Q: The target is a DUF2508 domain-containing protein from Anaerobranca: MKEILELSKQLQEAIKRRDQYELQANLVDKELFDAIYSKYLAEVEYINYIIKQAKALYDREDFHILRKKKNGRKIK

The starting binder is an antibody Fv: VH: EVQLQESGPSLVKPSQTLSLTCSVTGDSITLLLLSWIRKFPGNKLEYMGYIDFYGLKEYHPSLKSRISITRDTSKNQYYLQLNSVTTEDTATYYCASLANRVWGAGTTVTVSS VL: DIVLTQSPATLSVTPGDSVSLSCRASQSIFNALHWYQQKSHESPRLLIKYASELESGIPSRFSGSGSGTDFTLSINSVETEDFGMYFCQQRLETLRTFGGGTKLEIK

How does it sit?

A: All structures and outcomes here are computed, with no experimental confirmation. Numbering runs sequentially along each chain; H: and L: mark the antibody's heavy and light chains, and unprefixed residues are the target's.

The site is mostly helical. H:F53 lies against E22, A25, F33, Y37 and Y40. The light chain covers the nonpolar L11, I15 and I51 and forms salt bridges with K16, D19 and E22. This design is the first baseline.

Q: What happens with H:L32→F and H:L33→I in CDR-H1, plus L:L92→H in CDR-L3?

A: Predicted affinity is lower. The original leucines touch N26, E22, and L11 and I51, respectively. The mutant cannot be placed reliably, so no single mutation can be blamed.

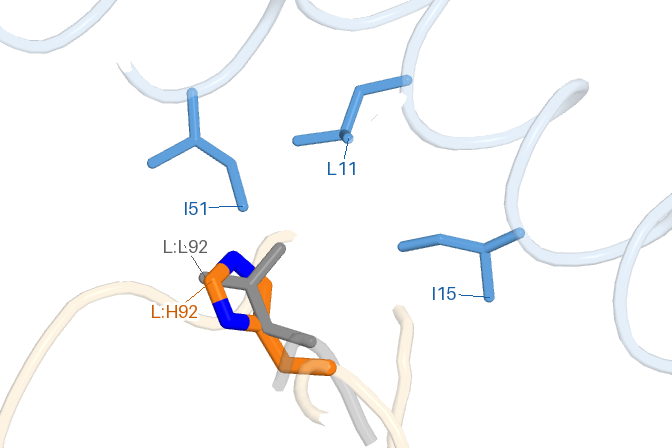
L:L92→H near L11, I15 and I51, with the old side chain gray, the new one orange and target residues blue. Here and below, any dashes link polar atoms that lie close in one sampled model; only those that persist from model to model count as bonds in the text.

Q: And H:L31→R, in CDR-H1?

A: It is predicted to be helpful, and becomes the baseline. Leucine rests against N26 and F33, whereas arginine hydrogen-bonds to the backbone of V28. A long donor probably suits this loop's available carbonyls. H:L33 also gains contact with Y40, though L:R96 loses its salt bridge to E22.

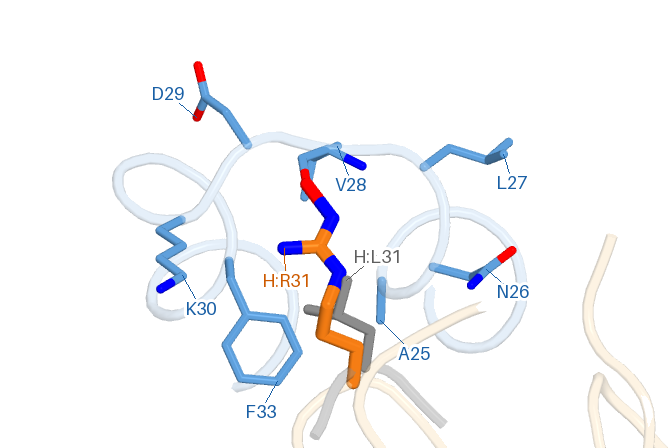
H:L31→R beside the target stretch from A25 to K30, and F33.

Q: What about H:Y54→K in CDR-H2, H:A99→I in CDR-H3 and L:N31→D in CDR-L1?

A: Predicted affinity is higher, and all three enter the baseline. H:K54 gives up tyrosine's contact with F33, keeps Y37, and turns a hydrogen bond with D34 into a salt bridge. H:I99 trades a backbone bond to E22 for packing against D19, E22 and L23. L:D31 still touches Q12. Elsewhere, H:N100 replaces H:D27 in bonding to N26, and L:R96 regains E22. Charge pairing and fuller packing may both contribute, but their shares are unknown.

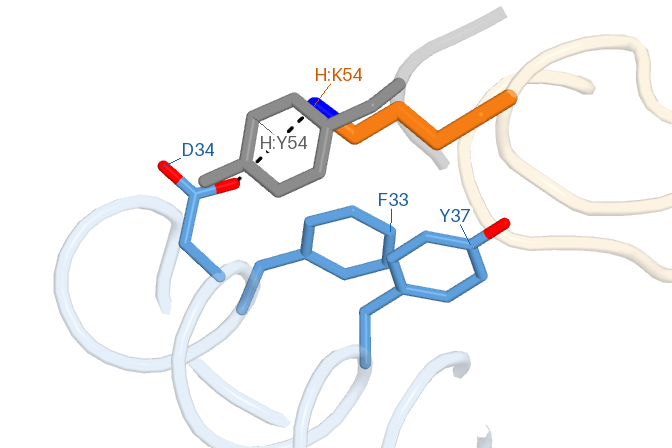
H:Y54→K with F33, D34 and Y37.

Q: How do H:K57→T, H:N100→L and L:R91→S fare?

A: Together they are predicted to be harmless but no better, so the baseline stands. H:57, in CDR-H2, makes no lasting contact either way. H:L100 leans on N26 instead of hydrogen-bonding to it. In CDR-L3, L:S91 keeps the backbone bond to R18, shedding both arginine's like-charge approach to R18 and its salt bridge with D19. Gains and losses may cancel.

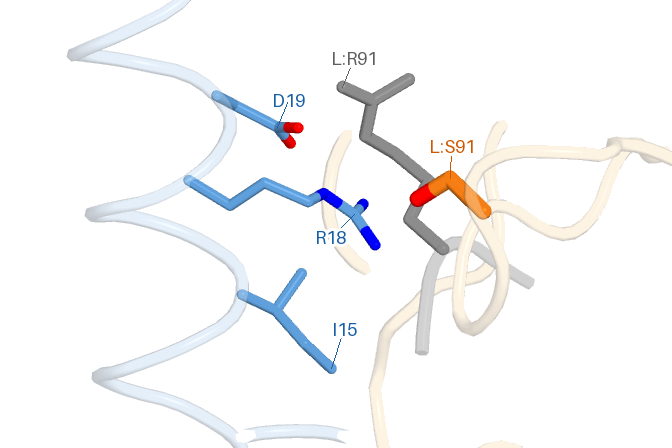
L:R91→S with I15, R18 and D19.

Q: What does H:D52→Y do in CDR-H2?

A: It is predicted to be harmful. Aspartate both touches Y37 and hydrogen-bonds to it; tyrosine only touches it, and the H:N100 bond to N26 also goes. A compact acceptor seems to suit Y37's hydroxyl better than another ring.

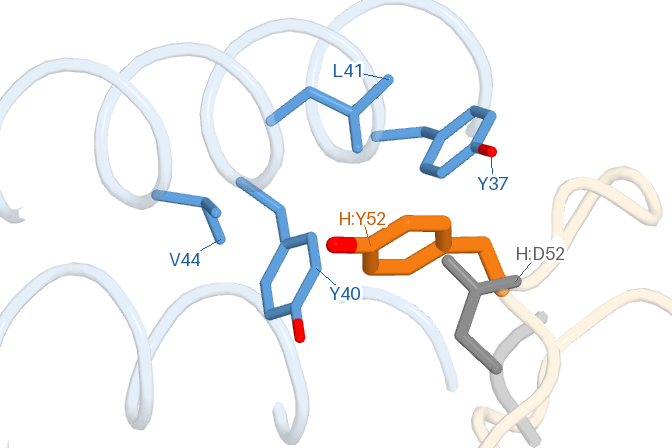
H:D52→Y among Y37, Y40, L41 and V44.

Q: And H:I99→M?

A: Predicted affinity falls. Methionine meets the same D19, E22 and L23, while N26 exchanges H:N100 for other partners. These contacts don't clearly explain the drop; perhaps the stiffer, branched isoleucine fits better.

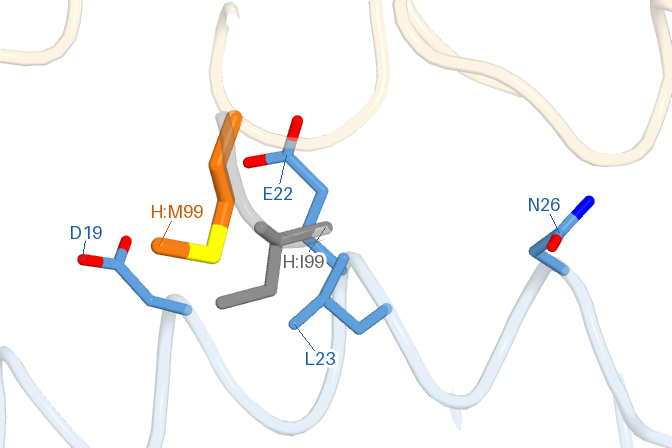
H:I99→M with D19, E22, L23 and N26.

Q: What comes of H:L33→R?

A: Predicted affinity is about the same, and leucine stays. Arginine retains the contact with E22 and adds a hydrogen bond to Y40, but H:D52 stops packing against Y37. Despite the opposite charges, no salt bridge forms between H:R33 and E22.

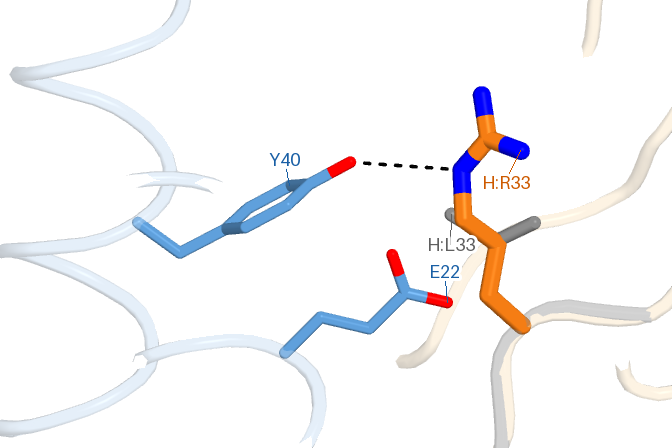
H:L33→R with E22 and Y40.

Q: What about H:I99→V, with L:S28→T in CDR-L1 and L:Y50→G in CDR-L2?

A: The combination is predicted to be very harmful. The shorter H:V99 no longer reaches D19, and L:T28 loses serine's contact with Y58. L:G50 gives up tyrosine's packing on I15 and K16 and its hydrogen bond to D19. All three thin the interface, so the blame may be shared.

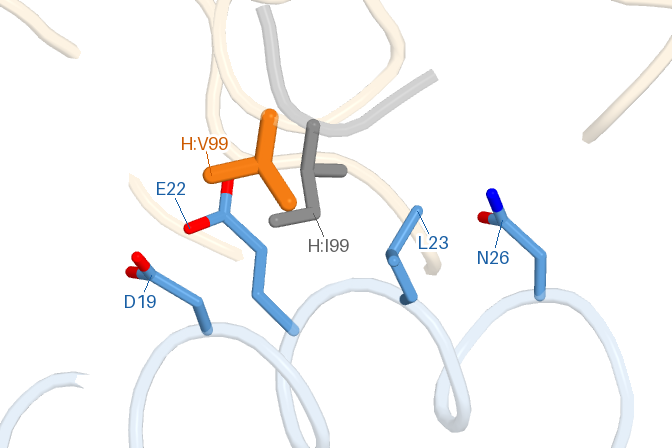
H:I99→V with D19, E22, L23 and N26.

Q: And H:N100→K, L:F30→H and L:Y50→K?

A: Predicted affinity is far lower. In the baseline, H:N100 bonds to N26, L:F30 in CDR-L1 covers S8, L11 and A54, and L:Y50 spans I15, K16 and D19. No dependable binding arrangement emerges for the mutant, so lost packing or repulsion between L:K50 and K16 are only guesses.

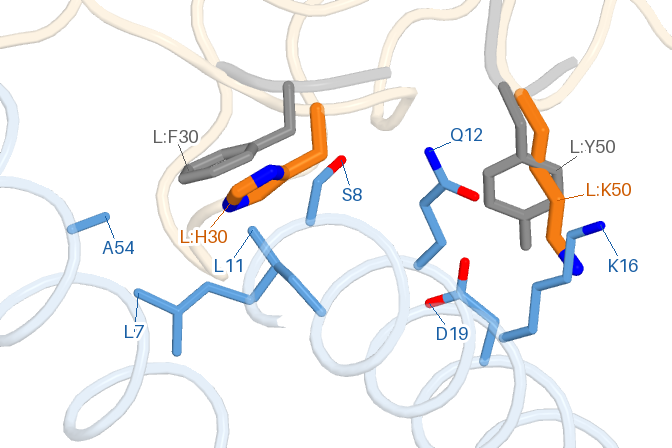
L:Y50→K and L:F30→H overlaid on the baseline's pose, near S8, L11, K16, D19 and A54.

Q: What does L:Y50→W do alone?

A: It is predicted to be harmful. Tryptophan still lies against I15 and K16 but lacks the hydrogen bond to D19. That suggests tyrosine's hydroxyl matters as well as its ring.

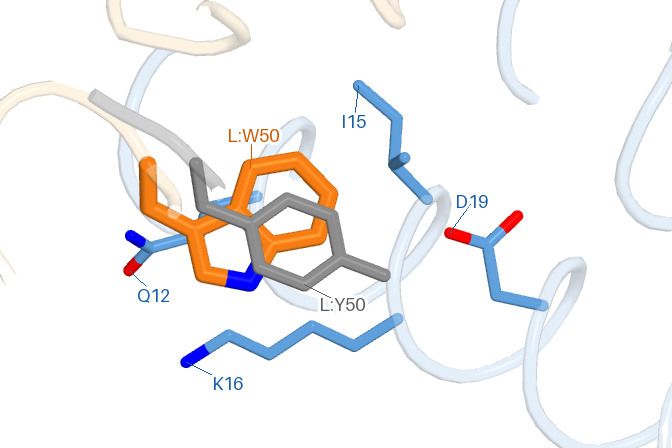
L:Y50→W with Q12, I15, K16 and D19.

Q: How about L:F30→Y, L:R91→S and L:E93→G?

A: Predicted affinity rises, making this mutant the baseline. L:Y30 keeps S8 and L11 but leaves A54. L:S91 again keeps its backbone bond to R18 while dropping the charged contacts with R18 and D19. In the same loop, L:E93 only grazes R18, whereas L:G93 bonds to it through the backbone. Elsewhere, H:R31 adds a bond to the backbone of A25, and L:Y50 slips off I15.

Smaller side chains may let CDR-L3 settle around R18. However, L:R91→S also appears in the earlier neutral mutant, and none of these mutations is isolated.

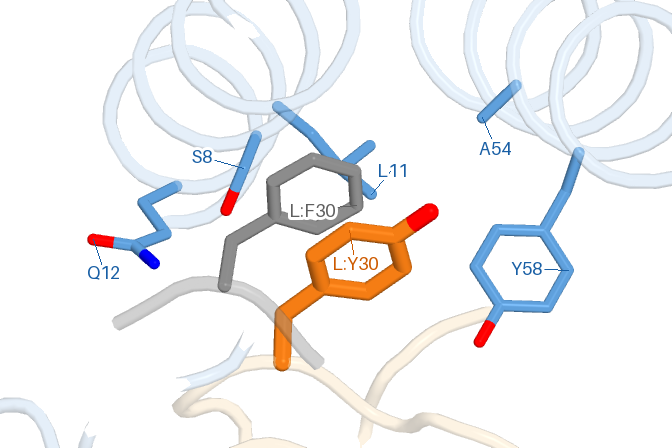
L:F30→Y with S8, L11, Q12, A54 and Y58.

Q: What happens with L:A32→W in CDR-L1?

A: Predicted affinity drops sharply. Alanine sits against I15, and with tryptophan the complex has no trustworthy pose. There is probably no room for so large a ring.

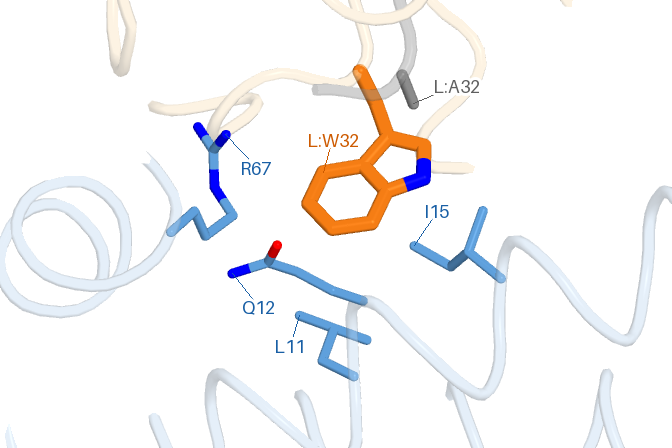
L:A32→W with L11, Q12, I15 and R67.

Q: And H:R31→Y, H:F53→Y and L:L92→F?

A: These are predicted to be strongly harmful together. H:Y31 rests on K30 and F33, losing arginine's bonds to the backbone of A25 and V28 and its contact with N26. H:Y53, in CDR-H2, loses Y40. L:F92 keeps leucine's contacts with L11, I51 and R18. The heavy-chain losses are the likelier cause, though neither is separated out.

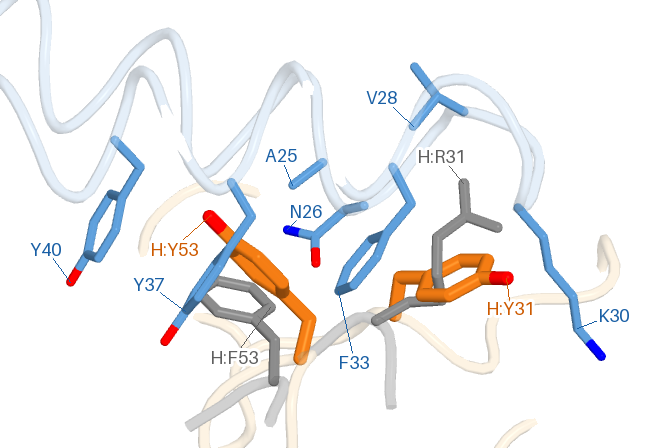
H:F53→Y and H:R31→Y near A25, N26, V28, K30, F33, Y37 and Y40.

Q: What about L:Y30→W?

A: It is predicted to be harmless, with no clear gain, so tyrosine remains. Tryptophan keeps S8 and L11, adds a hydrogen bond to S8 and reaches A54. This spot seems to accept different aromatic rings without rewarding the extra contacts.

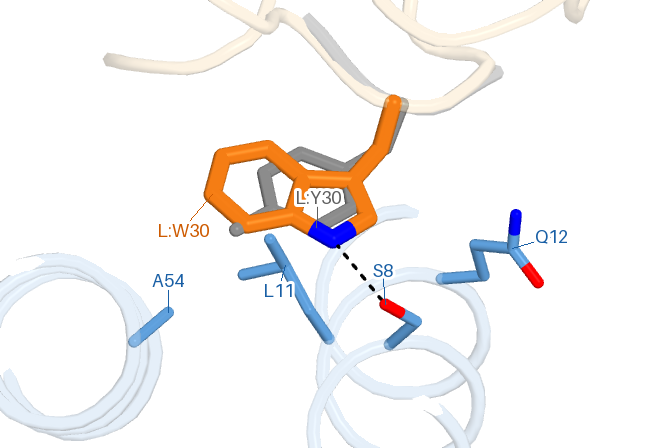
L:Y30→W with S8, L11, Q12 and A54.

Q: And H:T30→A, H:R31→E and L:Y50→A?

A: Predicted affinity is much lower. H:A30, in CDR-H1, loses threonine's slight contact with F33. H:E31 only brushes N26, and a carboxylate cannot donate arginine's hydrogen bonds to backbone carbonyls. L:A50 abandons K16 and D19, and H:F53 loses Y40. Removing polar anchors from both chains plausibly explains the decline.

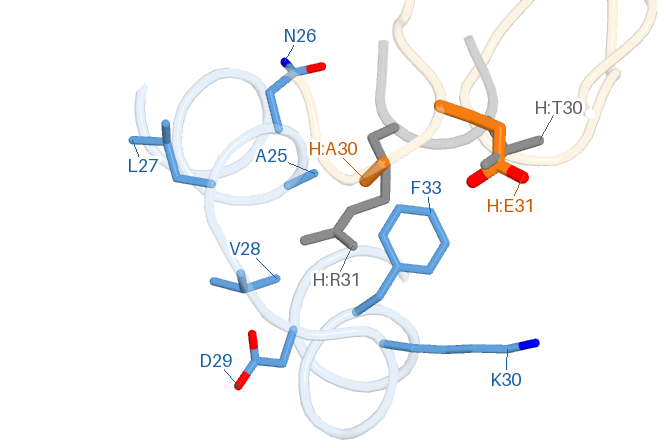
H:R31→E and H:T30→A beside A25 to K30, and F33.

Q: Which design is best overall?

A: The one carrying H:L31→R, H:Y54→K, H:A99→I, L:F30→Y, L:N31→D, L:R91→S and L:E93→G. Its modelled interface is confident, and its predicted affinity is far higher than the starting design's.

Its sequence is: VH: EVQLQESGPSLVKPSQTLSLTCSVTGDSITRLLLSWIRKFPGNKLEYMGYIDFKGLKEYHPSLKSRISITRDTSKNQYYLQLNSVTTEDTATYYCASLINRVWGAGTTVTVSS VL: DIVLTQSPATLSVTPGDSVSLSCRASQSIYDALHWYQQKSHESPRLLIKYASELESGIPSRFSGSGSGTDFTLSINSVETEDFGMYFCQQSLGTLRTFGGGTKLEIK

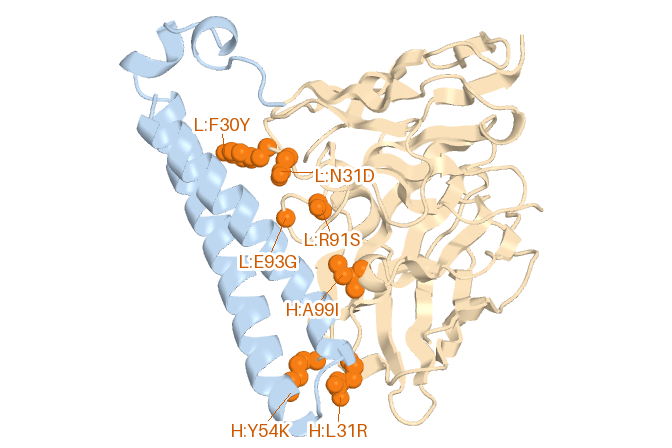
The whole final complex, with the target pale blue, the binder pale orange and side chains that differ from the start as orange spheres.

Q: What does this target want from a binder?

A: The predictions favor arginine at H:31 for the backbone around V28, aspartate at H:52 for Y37, isoleucine over methionine at H:99 against D19, E22 and L23, and tyrosine at L:50 for K16 and D19. L:32 appears to need a small residue against I15. Single mutations support each of these.

With less certainty, since the evidence comes from combinations, they favor phenylalanine at H:53 among F33, Y37 and Y40, lysine at H:54 opposite D34, and small residues at L:91 and L:93, whose backbone bonds to R18. L:30 accepts tyrosine or tryptophan over L11.

They argue against bulky rings at L:32 or H:52, and against giving up the hydrogen bonds of H:R31 or L:Y50. Extra contacts alone, as with H:R33 or L:W30, need not raise predicted affinity.